Side-chain swaps in a minibinder against a PqqD family protein

The target was a PqqD family protein from Ignavibacteriota, possibly a single domain of it.

Target sequence: MPQLNLLELISDDLIPVRKVQHEIINNFVVLKFKNSKKGFIDKLFFKNKKEVTYKIDLDEIGSFIWLLIDGKKSVNSLINFTSEKFGEKVEPVDQRVKLFLKQMNDNHLIILFKKEENKSINS

Starting binder sequence: ELEKAVDIKNEKKKLRIVLFLRLKPKSKGKYEFTIRIFFGNAEDNSEELSLKRSFEYEVAEDEELSEEELEEKFEKLFEKAKKKQEKELQ

Predicted structure:
Amino acid sequence: MPQLNLLELISDDLIPVRKVQHEIINNFVVLKFKNSKKGFIDKLFFKNKKEVTYKIDLDEIGSFIWLLIDGKKSVNSLINFTSEKFGEKVEPVDQRVKLFLKQMNDNHLIILFKKEENKSINS
Amino acid sequence: ELEKAVDIKNEKKKLRIVLFLRLKPKSKGKYEFTIRIFFGNAEDNSEELSLKRSFEYEVAEDEELSEEELEEKFEKLFEKAKKKQEKELQ
Repeated sequence: MPQLNLLELISDDLIPVRKVQHEIINNFVVLKFKNSKKGFIDKLFFKNKKEVTYKIDLDEIGSFIWLLIDGKKSVNSLINFTSEKFGEKVEPVDQRVKLFLKQMNDNHLIILFKKEENKSINS
Repeated sequence: ELEKAVDIKNEKKKLRIVLFLRLKPKSKGKYEFTIRIFFGNAEDNSEELSLKRSFEYEVAEDEELSEEELEEKFEKLFEKAKKKQEKELQ
């Protein structure tokens, strides 16, 4: 049996939500943001840096997925839309999309939440 | 300028990650770090579905790192990033 891995932790019914704003440059998504928290690179290289400006460029497929993230579509929906748009060039689409989302979550660019039965919450 | 890359494949899952790391000195005390991660198919060497990170990091001139210090820290960063990507593909 293969070991349980992090891709198995991204269930199809999770709902991604964007945590950073984006720009569209040359038809691709670019994420720009500042972070005052010390990260691994700051601790390894430079102990006194206060703020780092980050730029994240997404390619065509990554841009498509990011723009679909609206806080309503599930991971399963993102997989299906990505498969429909790009066909065989994104196979294995379920695992590649989940890996992409995992990396985005690890970098604090999205959050993943599980939609519960919402009738009890709307009081 | 320092750069290093690795291509990591899992044939059973048909997954591939290419990790690229670059450290580019810009001017006194300024360094640009580039991390590129491509998520692909193990049977195809094209670069599809990528996440590129870049950022600029600055130190004071009197705290500038020596070439040897930069190389040592760069290698530590690359090995940590490589191990992280290897775990993603397990």

All structures and binding effects here are computed predictions, and none should be taken as an experimental result.

1. The first mutant changed binder leucine 49 to tyrosine. This loop leucine lay against target Ile61, Arg96 and Phe100, and its backbone hydrogen-bonded to target Asp59. The swap was predicted to be severely damaging compared with the starting design. The mutant could not be placed on the target with confidence. A large ring with a polar tip may have fitted poorly in this mostly greasy site.

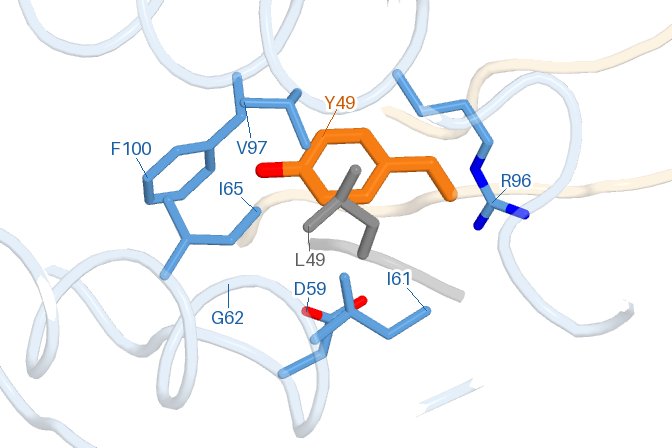
Leucine 49 to tyrosine near target Asp59, Ile61, Arg96 and Phe100, with the old side chain gray, the new one orange and target residues blue. Dashes in these pictures mark polar contacts in a single prediction; a bond that most other predictions lack is treated as absent in the text.

2. Glutamate 72 to lysine reversed a charge on the binder's helix, at a position with no consistent target contact. This mutant was predicted to bind better and became the best design so far. The lysine also stayed clear of the target, although binder Asn41 now rested on target Pro92. The contacts did not really explain the gain; an indirect effect on the helix or overall charge was possible.

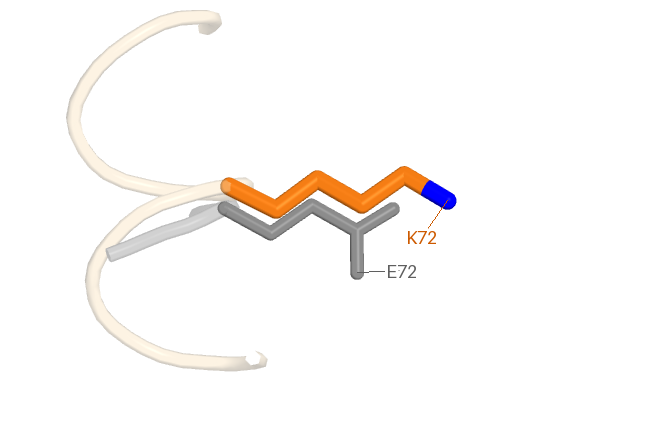
Glutamate 72 to lysine, with no target residue near enough to draw.

3. With Lys72 carried forward, binder leucine 89 was changed to phenylalanine. The leucine, near the end of the helix, only grazed target Leu99. The swap was computed to be unfavorable. The ring made no better contact with Leu99, and binder Glu88 stopped packing against target Lys102, so the added bulk may have disturbed its neighbor for no return.

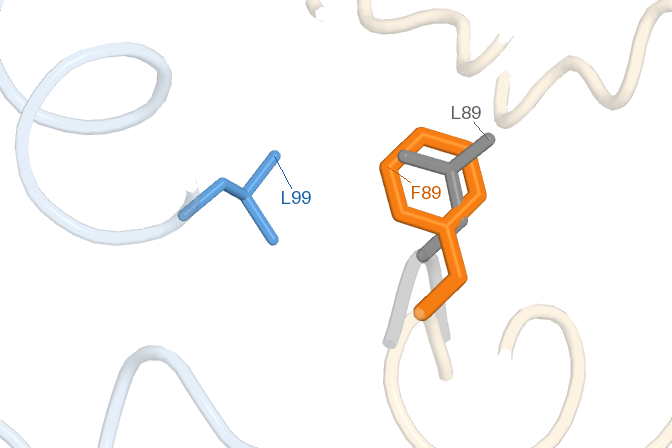
Leucine 89 to phenylalanine beside target Leu99.

4. Lysine 14 to isoleucine altered a binder strand residue that just brushed target Pro92. The mutant was predicted to bind far more weakly than the best design so far. No reliable bound arrangement emerged. So faint a contact could hardly account for this, and the lysine may have mattered more to the binder's own structure or polar surface.

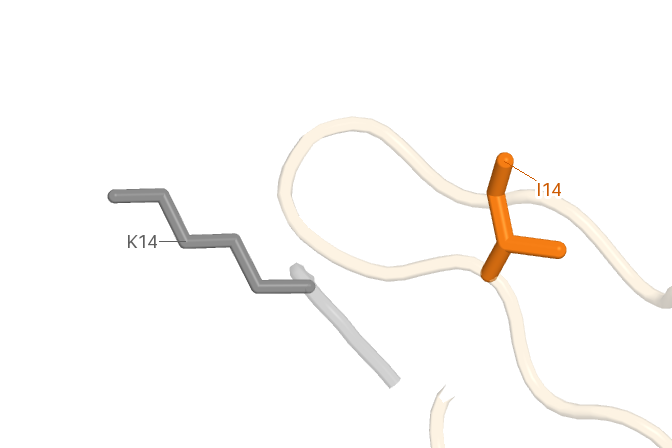
Lysine 14 to isoleucine, overlaid on the earlier design's pose, with no target residue within drawing range.

5. Binder phenylalanine 39 was swapped to proline. Its ring had rested on target Leu99, Phe100 and Gln103, while its backbone hydrogen-bonded to target Arg96. Binding was predicted to be worse. Proline kept all of these except Gln103, which binder Ile37 picked up. Binder Leu51 reached target Met104, but binder Ser50 lost its side-chain bond to target Asp59. Proline probably covered this helical face less well, and it generally suits strands poorly.

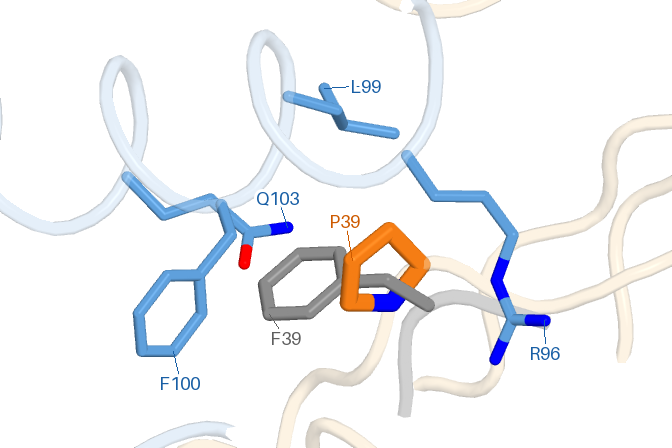
Phenylalanine 39 to proline with target Arg96, Leu99, Phe100 and Gln103.

6. Glycine 40 to aspartate added a side chain at a binder strand position that made only glancing contact with target Arg96. This was computed to be unfavorable. The aspartate formed no salt bridge with the arginine. Binder Glu56 and Glu58 gained backbone bonds to the target, but binder Asn41 left target Pro92 and binder Glu48 lost its salt bridge to target Lys89. The local backbone may have needed glycine's small size or flexibility.

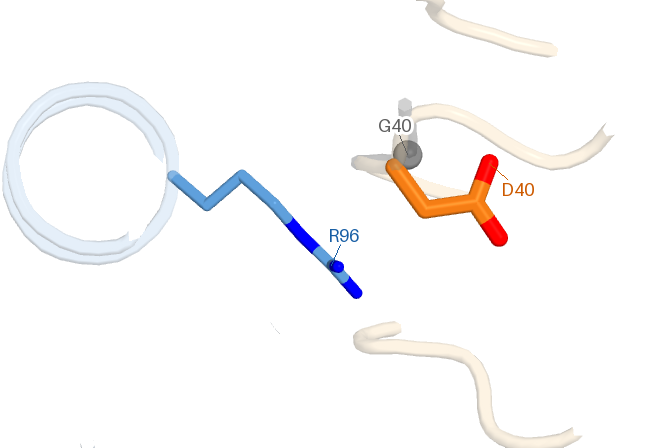
Glycine 40 to aspartate next to target Arg96.

7. On the binder's helix, leucine 77 was changed to methionine. The leucine had nestled among target Phe40, Ile41 and Phe45. The swap was predicted to be highly damaging. Methionine traded Phe40 for target Leu44, while binder Lys73 stopped packing on Leu44 and binder Tyr57 left target Lys49. This hydrophobic patch seemed to prefer a compact, branched side chain to a longer, flexible one.

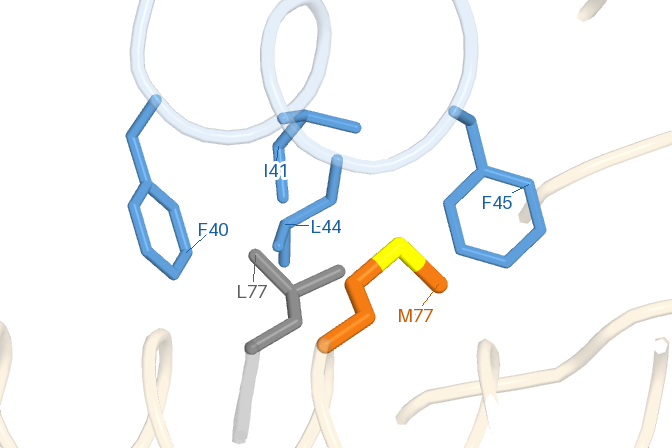
Leucine 77 to methionine among target Phe40, Ile41, Leu44 and Phe45.

8. Leucine 15 to glutamine replaced a binder strand residue that leaned on target Gln95 and Leu99. Much weaker binding was predicted. The complex no longer had a well-defined arrangement. The likely cause was that a polar amide made a poor cover for the greasy side chain of Leu99.

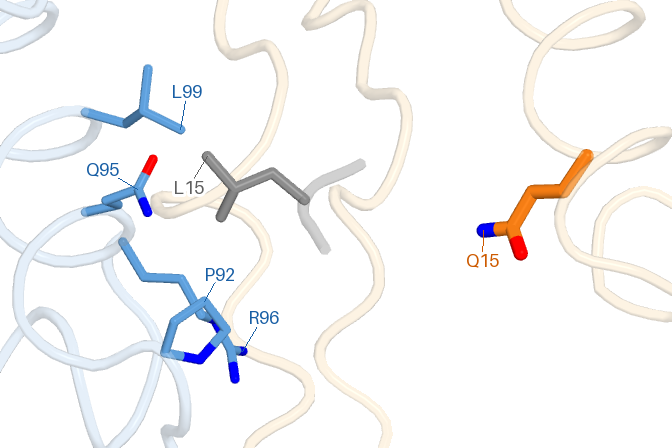
Leucine 15 to glutamine, overlaid on the earlier design's pose, with target Pro92, Gln95, Arg96 and Leu99.

9. Binder phenylalanine 33 to tyrosine added a hydroxyl to a strand residue in contact with target Ile41, Phe45 and Phe46. The change was computed to be strongly unfavorable. Tyrosine kept Ile41 and Phe45 but lost Phe46, and contacts also lapsed between binder Phe55 and target Val52 and between binder Lys73 and target Leu44. The hydroxyl gained no hydrogen bond to the target and presumably unsettled this nonpolar cluster.

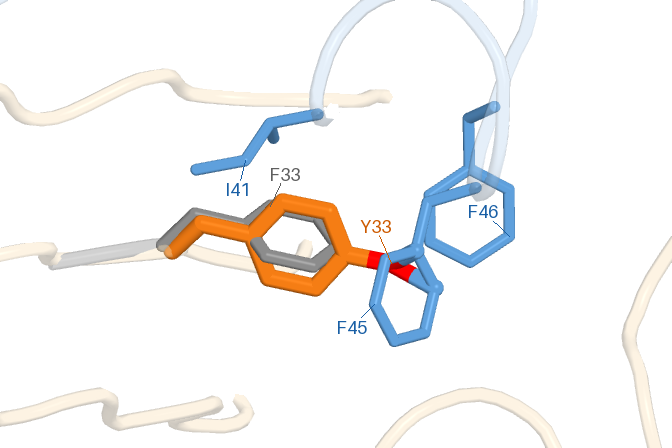
Phenylalanine 33 to tyrosine with target Ile41, Phe45 and Phe46, the old binder overlaid on the new pose.

10. This mutant changed binder leucine 49 to phenylalanine, at the loop position that touched target Asp59, Ile61, Arg96 and Phe100. It was predicted to bind far worse than the best design so far. The ring kept those contacts and also reached target Ile65 and Val97, though binder Phe55 came away from target Val52. Since tyrosine also fared badly here, ring size or shape was a likelier problem than the hydroxyl alone. Touching more of the target did not guarantee a better fit.

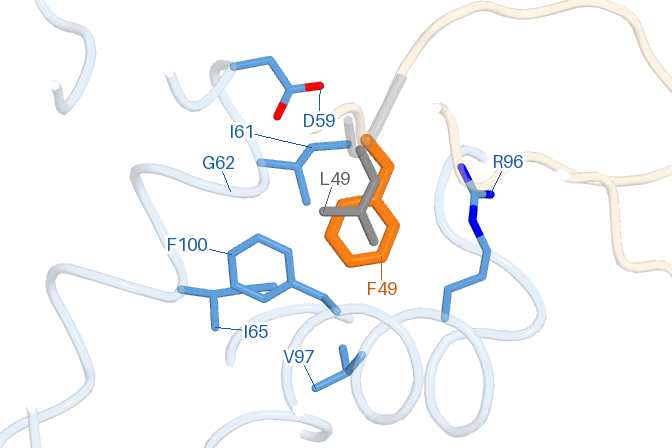
Leucine 49 to phenylalanine with target Asp59, Ile61, Ile65, Arg96, Val97 and Phe100.

11. Glutamine 85 to glutamate altered a binder helix residue that hydrogen-bonded to target Gln103. The swap was predicted to be very damaging. It left the binder without a dependable placement on the target. Glutamate has nearly the same shape but cannot donate a hydrogen bond, and its charge was probably costly so close to target Leu99.

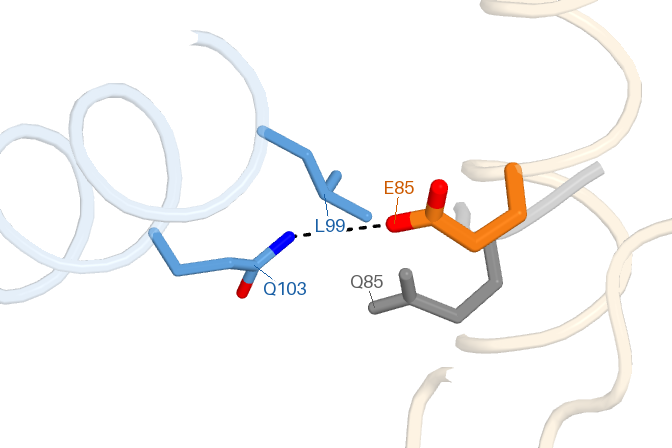
Glutamine 85 to glutamate near target Leu99 and Gln103.

12. Binder lysine 52 was changed to tyrosine. The lysine sat in the strand that paired with the target, bonded backbone to backbone with target Asp57. The mutant was predicted to bind much more weakly. The pairing survived and the ring lay against Asp57, but binder Tyr57 lost target Lys49 and binder Glu88 stopped packing on target Lys102. Removing a positive charge beside the aspartate may have contributed, although no salt bridge had been seen there.

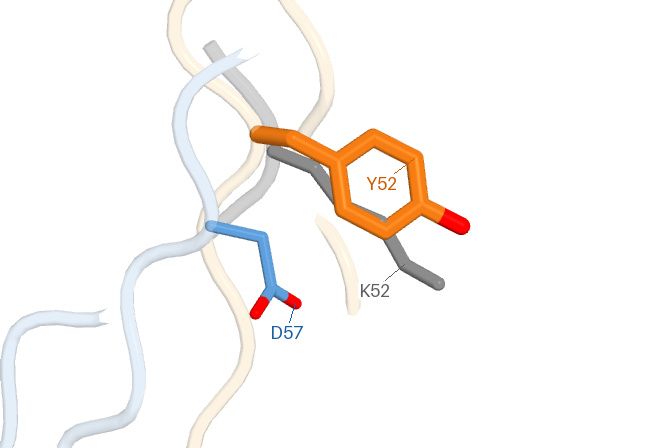
Lysine 52 to tyrosine beside target Asp57.

13. Serine 50 to lysine changed a residue in the same binder strand, one that hydrogen-bonded to target Asp59 through both backbone and side chain. This was computed to be highly unfavorable. No convincing complex was obtained. Although lysine's charge complements aspartate, its long chain probably could not reproduce the serine's short-range bond.

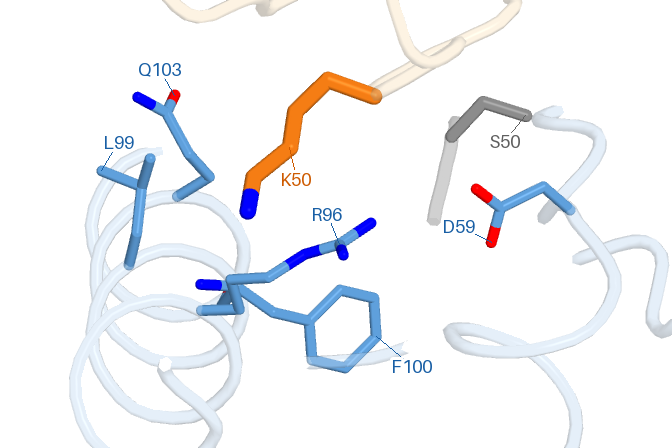
Serine 50 to lysine with target Asp59, Arg96, Leu99, Phe100 and Gln103.

14. In a binder loop, glutamate 47, which only skimmed target Asp59, was swapped to isoleucine. The swap was predicted to be tolerated, with essentially no change, and was not kept. Isoleucine found no lasting contact, and binder Glu48 lost its salt bridge to target Lys89. Neither that bridge nor the charge at position 47 appeared essential.

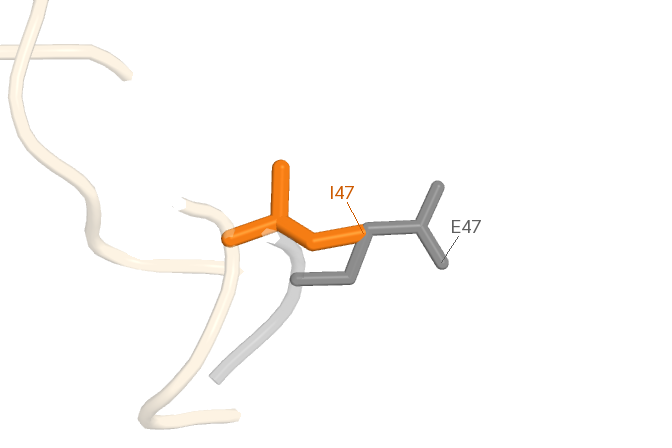
Glutamate 47 to isoleucine, with no target residue close enough to show.

15. Leucine 51 to methionine lengthened a side chain in the binder's pairing strand that rested on target Ile56. The mutant was predicted to bind more tightly, and it took over as the best design so far. Methionine held Ile56 and extended to target Leu58, while binder Lys84 gained packing against target Asp106. The flexible chain plausibly filled hydrophobic space that leucine could not reach.

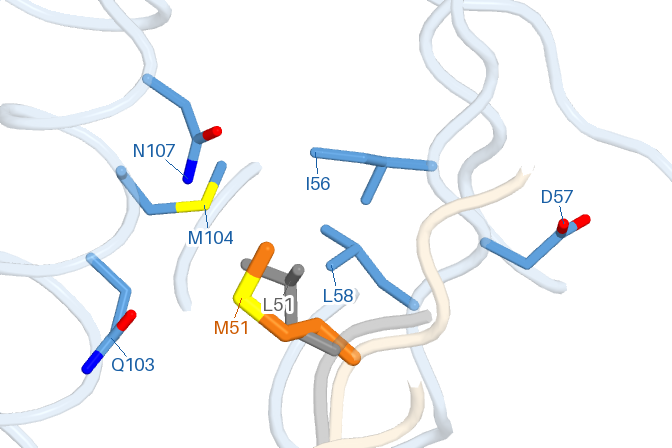
Leucine 51 to methionine with target Ile56, Leu58, Gln103 and Met104.

16. On the design carrying Lys72 and Met51, binder glutamate 47 was changed to glycine. The glutamate still had only a marginal contact with target Asp59. This swap was predicted to be severely damaging. Glycine just grazed target Lys89. Binder Glu56 and Glu58 gained backbone bonds to the target, but binder Asn41 and Lys84 lost their packing on target Pro92 and Asp106, respectively. As isoleucine had been tolerated, a looser loop was a likelier cause than the missing charge.

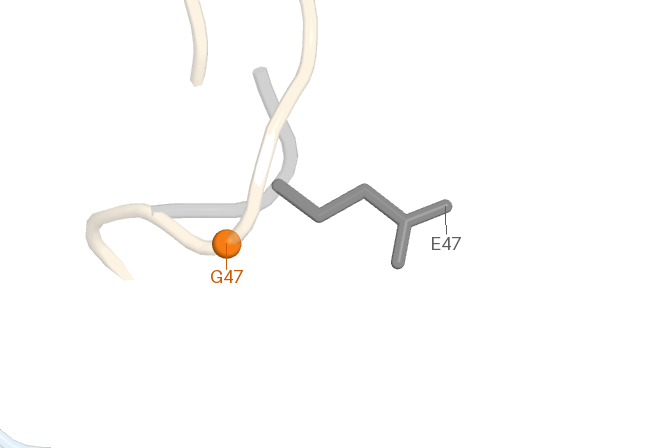
Glutamate 47 to glycine, with no target residue near enough to appear.

17. Arginine 53 to lysine kept the charge of a binder strand residue that lay on target Ile56 and hydrogen-bonded to target Asn107. The swap was predicted to be advantageous, giving a new best design so far. Lysine preserved both interactions and added contact with target Tyr54, although binder Lys84 no longer packed on target Asp106. Its slimmer tip may have fitted more easily while still supplying a hydrogen bond donor.

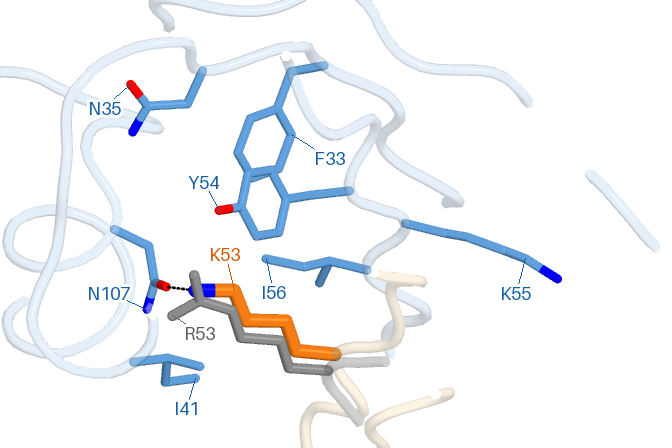
Arginine 53 to lysine with target Tyr54, Ile56 and Asn107.

18. With Lys53 also retained, binder lysine 80 was swapped to glutamate. This helix lysine had lain against target Phe40. The result was computed to be unfavorable. Glutamate still touched Phe40, but binder Tyr31, Tyr57 and Lys73 lost packing on target Phe46, Asp42 and Leu44, respectively. Lysine's longer hydrocarbon stem and positive charge probably suited the aromatic ring better.

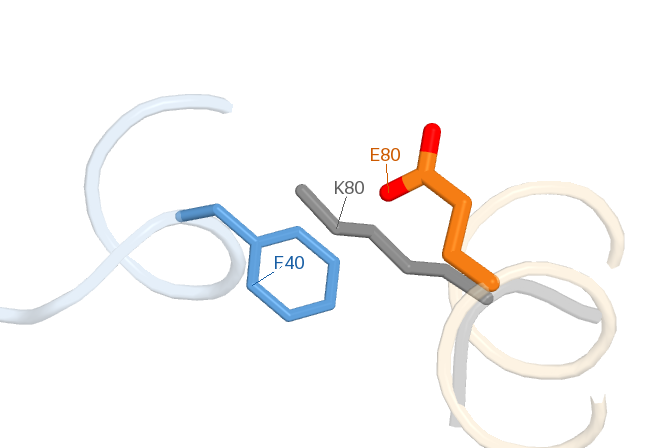
Lysine 80 to glutamate against target Phe40.

19. Glutamate 88 to asparagine neutralized a binder helix residue that packed against and salt-bridged target Lys102 while sitting near the like charge of target Asp106. The mutant was predicted to bind about as well as the best design so far and was not adopted. Asparagine only brushed target Leu6, Leu99, Lys102, Gln103 and Asp106. The lost attraction and the relieved repulsion may have roughly cancelled.

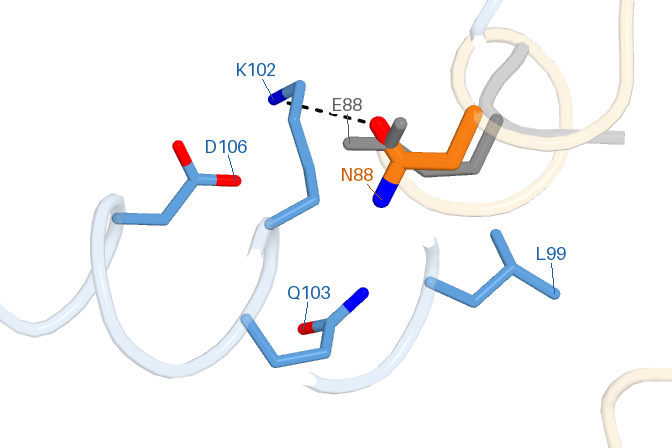
Glutamate 88 to asparagine near target Leu99, Lys102, Gln103 and Asp106.

The best design overall came from mutant 17 and combined glutamate 72 to lysine, leucine 51 to methionine and arginine 53 to lysine. It was predicted to bind far better than the starting design, with a confidently modelled interface.

Final binder sequence: ELEKAVDIKNEKKKLRIVLFLRLKPKSKGKYEFTIRIFFGNAEDNSEELSMKKSFEYEVAEDEELSEEELEKKFEKLFEKAKKKQEKELQ

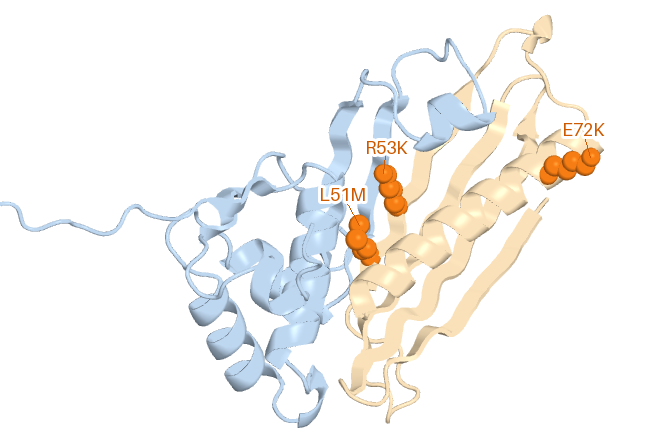
The whole final complex, with the target pale blue, the binder pale orange and the side chains that differ from the start as orange spheres.

The predictions favored a binder that paired a strand with target Lys55, Asp57 and Asp59 through backbone bonds from binder Ser54, Lys52 and Ser50. Along that strand, they preferred a small hydrogen-bonding serine at 50, a flexible hydrophobic methionine at 51, and lysines at 52 and 53. In the final complex, binder Met51 lay on target Ile56 and Gln103, while binder Lys53 touched target Tyr54 and Ile56 and bonded to Asn107.

The predictions also favored closely fitted nonpolar side chains on both flanking surfaces. The target patch of Phe40, Ile41, Leu44, Phe45 and Phe46 suited binder Phe33 and Leu77, with Lys80 at its edge. The face around target Ile61, Arg96, Leu99 and Phe100 suited binder Leu15, Phe39 and Leu49, with a neutral Gln85 bonding to target Gln103.

By these predictions, the swaps to avoid were polar groups at binder positions 15 and 33, rings at 49, 52 and 89, methionine at 77, lysine at 50, proline at 39 and negative charges at 40, 80 and 85. Even positions with little contact needed care, with lysine favored over isoleucine at 14 and glycine disfavored at 47. The peripheral salt bridges from binder Glu48 and Glu88 appeared to matter less than the shape and polarity of the packed side chains.